Nanobody design against a DNA-binding protein

The target is a DNA-binding protein from the Terrabacteria group, possibly a single domain of it.

Target sequence: MGAFERPLTCKQISERTGGAISAEAVRSFCHRGPRNHPLPHVRTGRSGKYIHIRPSVFDAWYEEEERRIAG

Starting nanobody, numbered sequentially along the chain: QVQLVESGGGLVQAGDSLRLSCAASGRSFNAYTYAWFRQAPGKEREFVAAIRVFLDRTYYADSVRGRFTISKDNAKNTVNLRMNSLKSEDTAIYYCAAISLLNFRSLYDESNYDYWGQGTQVTVSS

A model of the two together, with the target as the first chain:
């Protein structure tokens, strides 16, 4: 697994959750302001339109979001 | 949406092991956190264990940590609870419950769970 975790698109992240979290929701989490717990991601392409998220990053963000909402 | 059916309850002696199963019917097994709650006579229902299926991440109440193991079987769409070293205080009705991953509310709070099974009785005699 090392340093070569393959980044996933918002759609692929959604598929990992069995569709419980839509690709639009994943994108929305990425677009949050810096104080609203944005989902860390990389932007690719000329205009930065393509969003990629490592699965481990999404999983960690999800667990922290649960603590943030609950606490 | 999901329907949940528990099985595997019964009468056992202290120190015995027992395995509960929760069959989840639905298309998106990965889309839920599944939990076991239990209710002893005269007591409030309490959290026992949970699994976030897509993370393969497990959570346990302190009273059962080290004795109980929650696991999943994606091929059968089941969540299982293996209960070792049973004590009389483990006597209760055990319920399987599910909450959607989009709901970021606490997995420990029974009021956050939208789907519930009918329960299976576990009785541990001395």
């Amino acid at each position: 697994m090392g340093a070569f975790e393959r980044p996933l698109t918002c759609k692929q992240i959604s598929e990992r959750t069995g569709g419980a979290i839509s690709a639009e929701a994943v994108r929305s989490f990425c677009h949050r302001g810096p104080r609203n717990h944005p989902l860390p991601h990389v932007r690719t392409g000329r205009s930065g339109k393509y969003i990629h998220i490592r699965p481990s990053v999404f999983d960690a963000w999800y667990e922290e979001e649960e603590r943030r909402i609950a606490g | 949406q999901v329907q949940l059916v528990e099985s595997g309850g019964g009468l056992v002696q202290a120190g015995d092991s027992l395995r509960l199963s929760c069959a989840a019917s639905g298309r998106s097994f990965n889309a839920y956190t599944y939990a076991w709650f239990r209710q002893a006579p005269g007591k409030e229902r309490e959290f026992v264990a949970a699994i976030r299926v897509f993370l393969d991440r497990t959570y346990y109440a302190d009273s059962v940590r080290g004795r109980f193991t929650i696991s999943k079987d994606n091929a059968k769409n089941t969540v299982n609870l293996r209960m070792n070293s049973l004590k009389s205080e483990d006597t209760a009705i055990y319920y399987c419950a599910a909450i959607s991953l989009l709901n970021f509310r606490s997995l420990y709070d029974e009021s956050n769970y939208d789907y519930w099974g009918q329960g299976t009785q576990v009785t541990v005699s001395s």

All structures and outcomes here are computed predictions about the interface, not measurements.

1. The binder's L102, in CDR3, rests against target I21. Does replacing L with F at position 102 loosen the modelled hold? Result: Yes, the predicted hold is reduced, and the starting design remains the baseline. No reliable bound arrangement emerges, perhaps because the ring needs more room than this spot offers.

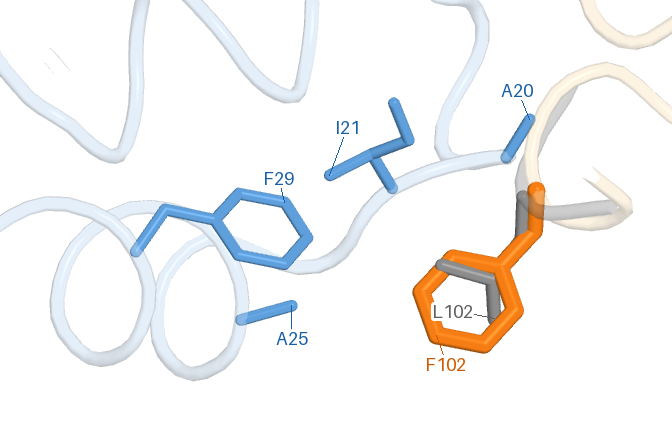
L to F at position 102 near target I21 and F29, with the old side chain gray, the new one orange and target residues blue. Dashes in these pictures mark polar contacts in a single prediction; the text follows the consensus of the predictions, so the two can differ.

2. In CDR3, L101 touches target T17 and Y62, and its backbone hydrogen-bonds to Y62. Is L to V at position 101 expected to bring stronger binding? Result: Yes, much stronger binding is predicted, and this becomes the baseline. Valine keeps both interactions with Y62 but leaves T17. The binder's N30 gains a hydrogen bond to the target's R16 backbone, while its F54 and F104 reach target R16 and E66, respectively. The shorter side chain may let the loops settle closer.

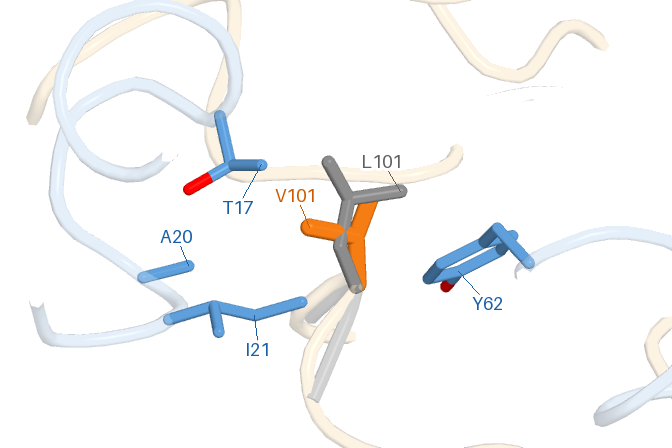
L to V at position 101, beside target T17 and Y62.

3. In CDR2, Y59 only grazes target E63 and E66. With Y to R at position 59, is the nanobody predicted to bind more weakly or more strongly? Result: Probably neither; the predictions are roughly equal, and the baseline stays. Arginine merely brushes E66, although the binder's R57 now leans on E63. An opposite charge apparently adds little from this distance.

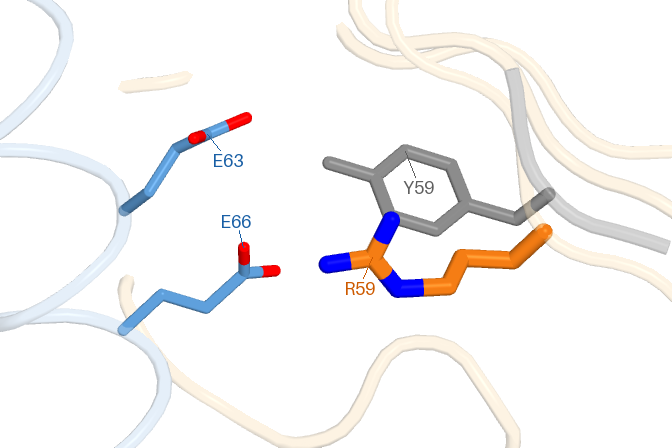
Y to R at position 59, near target E63 and E66.

4. In CDR3, F104 lies against target W61, Y62, E65, E66 and I69. What word describes the effect of F to N at position 104? Result: Decline, predicted to be large, so F stays. Asparagine hydrogen-bonds to Y62 and touches E66 but leaves the others, and the binder's V101 stops packing on Y62. A small polar group probably cannot replace the ring's broad nonpolar cover.

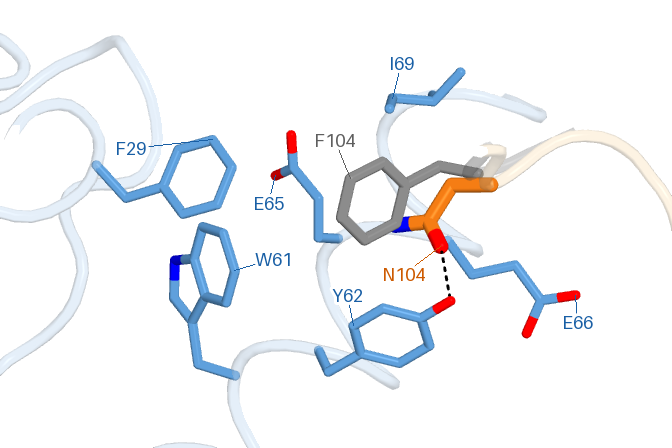
F to N at position 104, among target W61, Y62 and I69.

5. In CDR2, F54 contacts target R16, T17, F58 and Y62, while N103 in CDR3 skims Y62. Do F to E at position 54 and N to S at position 103 strengthen, weaken or preserve predicted binding? Result: They weaken it greatly, by this estimate, and neither is kept. The model finds no convincing way to dock this variant. A charge against aromatic rings could be costly, but the replacements cannot be judged separately.

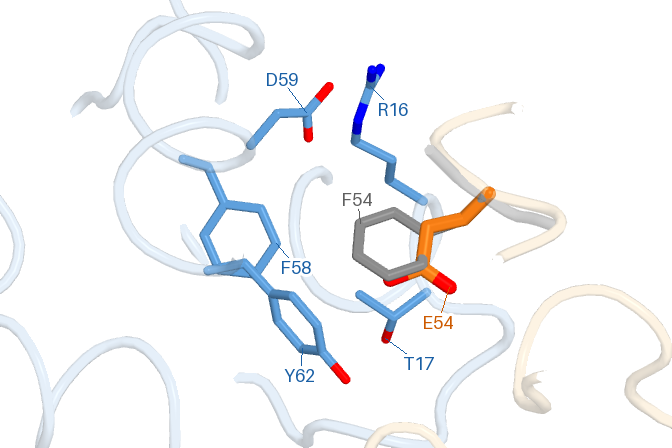
F to E at position 54 near target F58 and Y62, with the variant laid onto the earlier design's pose.

6. In CDR1, N30 hydrogen-bonds to the backbone of target R16. Does N to D at position 30 reduce the computed hold? Result: Yes, the modelled hold is weaker, so N stays. Aspartate hardly reaches R16, T17 or G18, and the binder's L102 loses target I21. Its negative charge may sit poorly near backbone carbonyl oxygens.

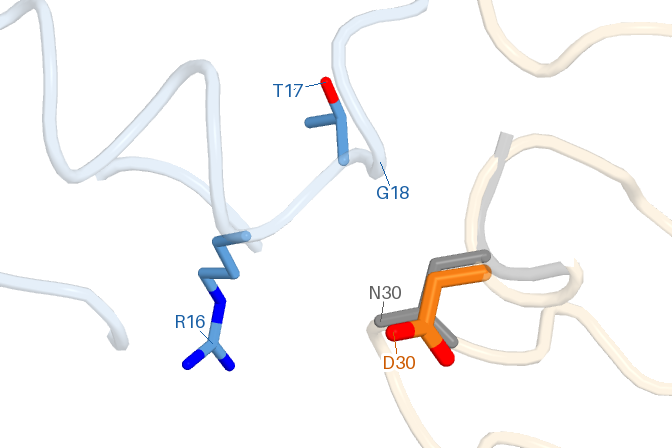
N to D at position 30, near target R16, T17 and G18.

7. The baseline retains N30 and its bond to the target's R16 backbone. Is N to W at position 30 expected to bring stronger binding? Result: No, predicted binding weakens sharply, and the replacement is dropped. The complex has no dependable pose, so contacts cannot explain the loss, though tryptophan's double ring may fit badly here.

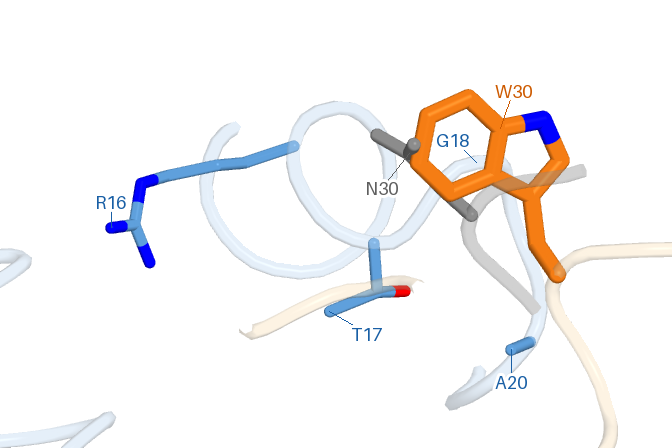
N to W at position 30, near target R16, G18 and A20.

8. In CDR3, L107 has only glancing contact with target E66. With L to V at position 107, is the nanobody expected to bind more weakly or more strongly? Result: More strongly, the prediction says, making this the baseline. Valine touches E66 just as lightly, so the contacts do not explain the gain.

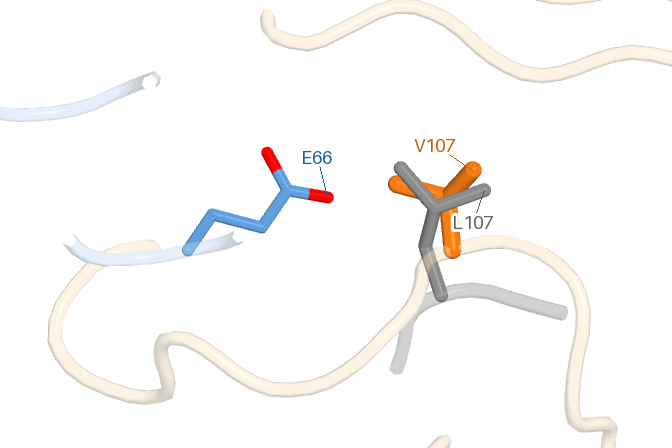
L to V at position 107, near target E66.

9. In CDR2, L55 sits against target D59, Y62 and E63. What word describes the effect of L to M at position 55? Result: Improvement, as modelled, and M joins the baseline. Methionine keeps D59 and E63 but leaves Y62. The binder's Y59 and V107 backbone gain hydrogen bonds to target E63 and E66, respectively, while its L102 loses I21. A flexible, unbranched chain may help its neighbours settle against this acidic helix.

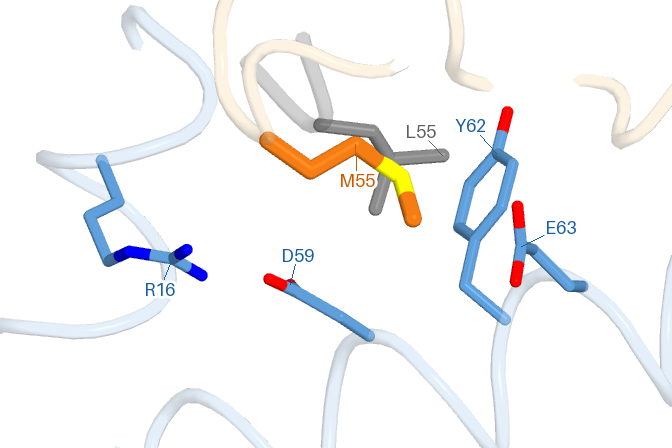
L to M at position 55, beside target D59, Y62 and E63.

10. The binder's F104 now covers target F29, W61, Y62, E65 and I69. Does F to G at position 104 strengthen, weaken or preserve modelled binding? Result: It weakens it, by this estimate, so F stays. Glycine scarcely meets Y62 and E66, and the binder's V101 again loses its packing on Y62. As with asparagine, uncovering a largely nonpolar patch is the likely cost.

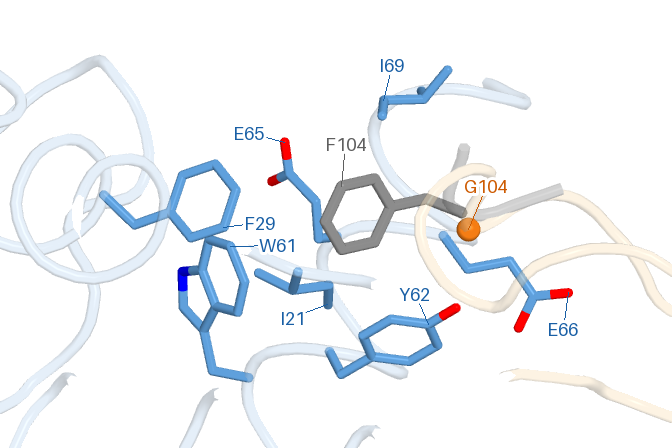
F to G at position 104, among target F29, W61, Y62 and I69.

11. In CDR2, R57 rests on target E63 and forms a salt bridge with it. Does R to L at position 57 loosen the predicted hold? Result: Yes, the computed hold is reduced, and R is retained. Leucine still touches E63, but the salt bridge disappears, as does the hydrogen bond from binder Y59. New contacts from M55 to target Y62 and from L102 to target I21 seem unable to make up for those polar interactions.

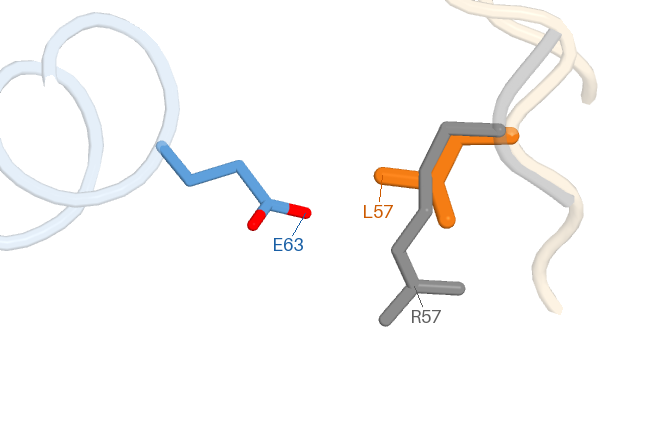
R to L at position 57, beside target E63.

12. In CDR3, L102 now just brushes target A20 and I21, and N103 makes no lasting contact. Are L to A at position 102 and N to K at position 103 expected to bring stronger binding? Result: Yes, stronger binding is predicted, and both enter the baseline. Alanine nestles against A20, while lysine finds no steady partner. The binder's M55 regains target Y62, and V107 loses its backbone bond to E66. A small residue may suit position 102, but neither replacement can be credited alone.

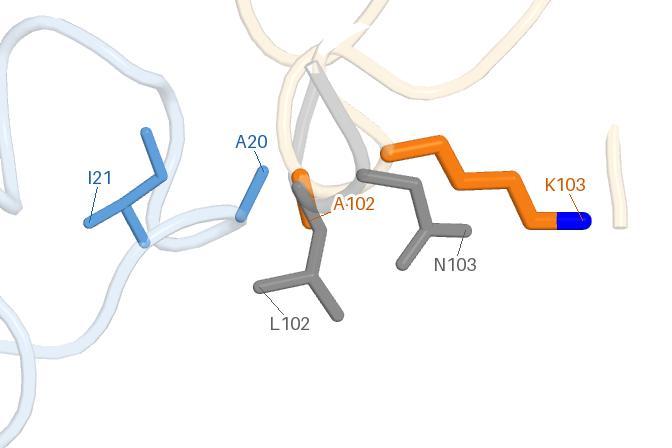
L to A at position 102 and N to K at position 103, near target A20 and I21.

13. The binder's F54 contacts target R16, T17, F58 and Y62, and its V101 packs against and hydrogen-bonds to Y62. With F to R at position 54 and V to I at position 101, is the nanobody predicted to bind more weakly or more strongly? Result: Far more weakly, as computed, so the baseline stands. Arginine keeps only R16, bringing like charges together, while isoleucine adds T17 and A20. The binder's N30 loses its hydrogen bond, and M55 leaves target E63. Repulsion and lost aromatic packing are plausible causes, though isoleucine may contribute.

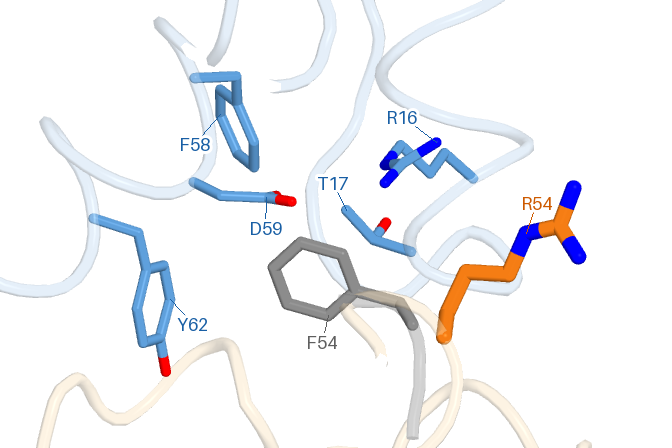
F to R at position 54, near target R16, F58 and Y62.

14. The binder's N30 hydrogen-bonds to the target's R16 backbone, and its Y59 to target E63. What word describes the effect of N to Y at position 30 with Y to R at position 59? Result: None; predicted binding is about the same, and neither is adopted. Tyrosine only skims R16, T17 and G18, arginine forms a salt bridge with E63, and the binder's S106 loses its backbone bond to E66. Gains and losses may cancel, and evidently a ring at position 30 can be tolerated.

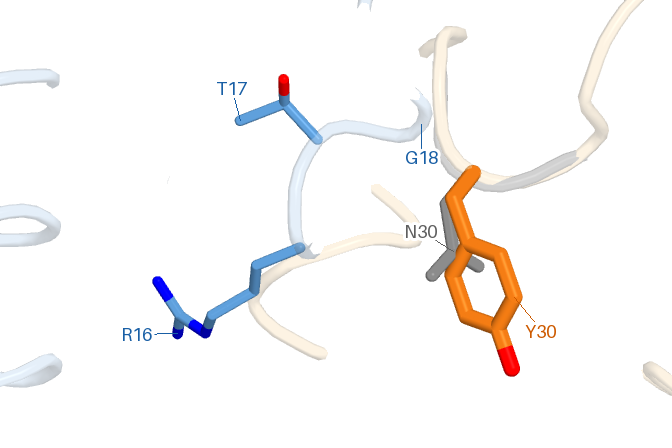
N to Y at position 30, near target R16, T17 and G18.

15. The binder's M55 lies on target D59, Y62 and E63. Does M to Y at position 55 strengthen, weaken or preserve computed binding? Result: It weakens it, by this estimate, so M stays. Tyrosine keeps D59 and E63 and adds a hydrogen bond to E63, but leaves Y62. Like leucine, it may adapt to this surface less readily than methionine.

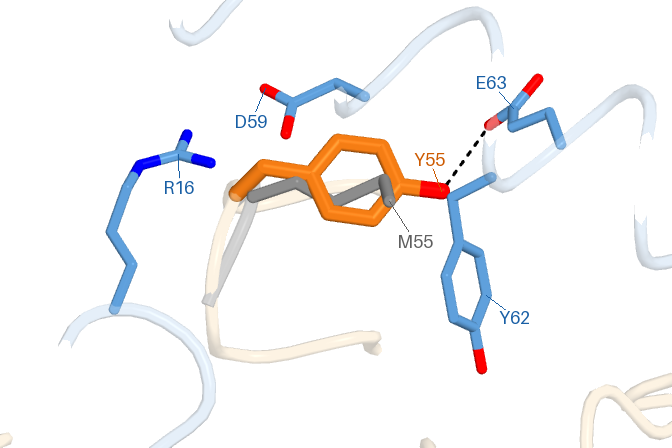
M to Y at position 55, beside target D59, Y62 and E63.

16. In CDR2, R52 touches target Y62 and forms a salt bridge with E66, while F54 meets target R16, T17, F58 and Y62. Do R to D at position 52 and F to Y at position 54 reduce the modelled hold? Result: Yes, the predicted hold is greatly reduced, and both are discarded. No trustworthy pose is found. Aspartate would probably repel E66, but the added hydroxyl at position 54 could also matter.

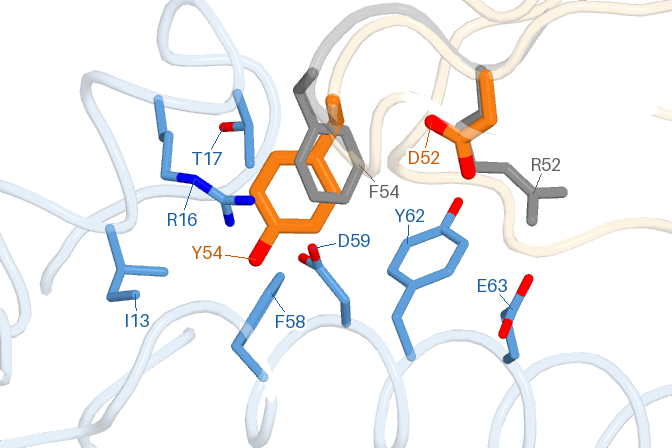
R to D at position 52 and F to Y at position 54 near target F58 and Y62, with the variant laid onto the earlier design's pose.

17. In CDR1, S28 touches target G18, and N30 bonds to the target's R16 backbone. Are S to G at position 28 and N to G at position 30 expected to bring stronger binding? Result: No; modelled binding roughly matches the baseline, which stays. Position 28 loses steady contact, and position 30 only grazes R16, T17 and G18. These side chains appear dispensable, so the losses with D and W probably reflect more than a missing hydrogen bond.

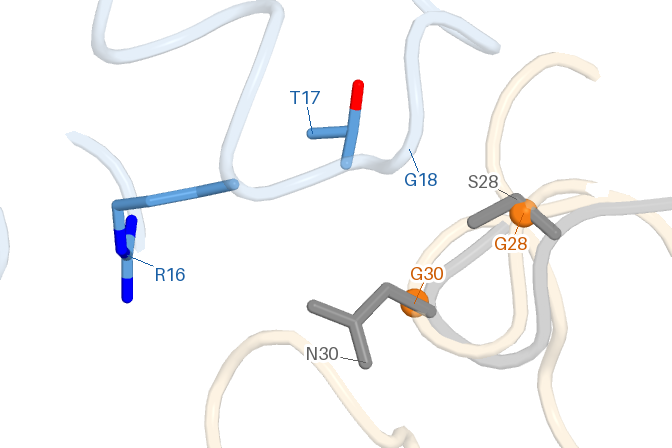
S to G at position 28 and N to G at position 30, near target R16 and G18.

18. The binder's F54 still sits among target R16, T17, F58 and Y62. With F to W at position 54, is the nanobody expected to bind more weakly or more strongly? Result: Much more weakly, the prediction suggests, so F stays. Tryptophan keeps those partners and adds a hydrogen bond to D59, but the binder's R52 comes off target Y62. The larger ring may disturb its neighbours, though the contacts hardly explain so large a loss.

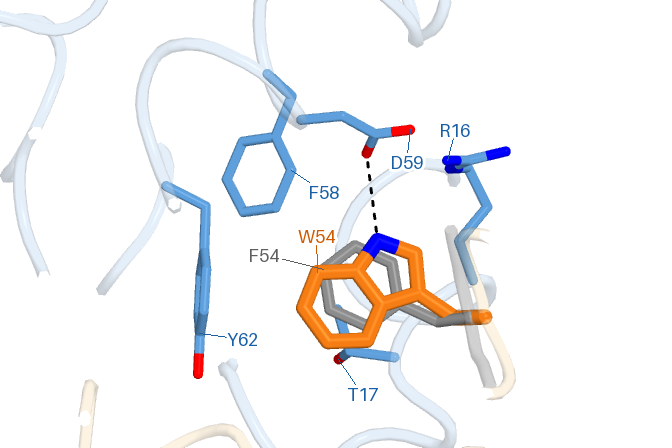
F to W at position 54, among target R16, F58, D59 and Y62.

The best design carries L to M at position 55, L to V at positions 101 and 107, L to A at position 102 and N to K at position 103. It is predicted to bind far better than the start, with a confidently modelled interface.

Final sequence: QVQLVESGGGLVQAGDSLRLSCAASGRSFNAYTYAWFRQAPGKEREFVAAIRVFMDRTYYADSVRGRFTISKDNAKNTVNLRMNSLKSEDTAIYYCAAISVAKFRSVYDESNYDYWGQGTQVTVSS

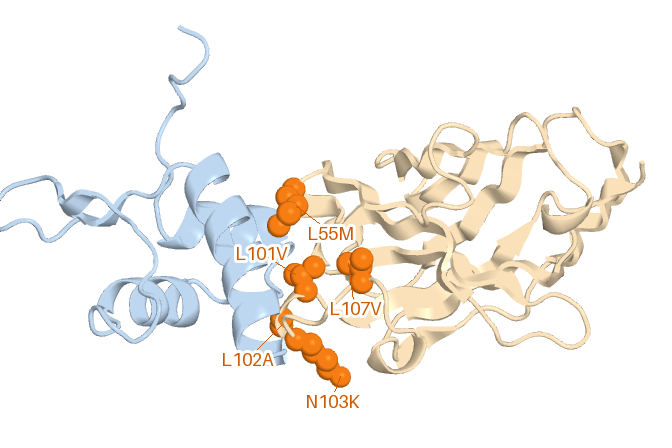
The final complex, with the target pale blue, the binder pale orange and side chains that differ from the start as orange spheres.

What does this target want? The predictions favor nonpolar packing around its Y62, with phenylalanine at binder positions 54 and 104, compact valine at 101 and flexible methionine at 55. They favor arginines at binder positions 52 and 57, facing target E66 and E63, although only 57 is tested alone. Valine at 107 helps for unclear reasons, and alanine at 102 is supported only together with lysine at 103. Binder position 59 accepts tyrosine or arginine, and positions 28 and 30 tolerate glycine together.

The predictions disfavor removing the ring at 104, enlarging it at 54, or placing phenylalanine at 102, tyrosine at 55, leucine at 57, or aspartate or tryptophan at 30. A charge at 54 and an acid at 52 also look risky, though the evidence comes only from paired replacements.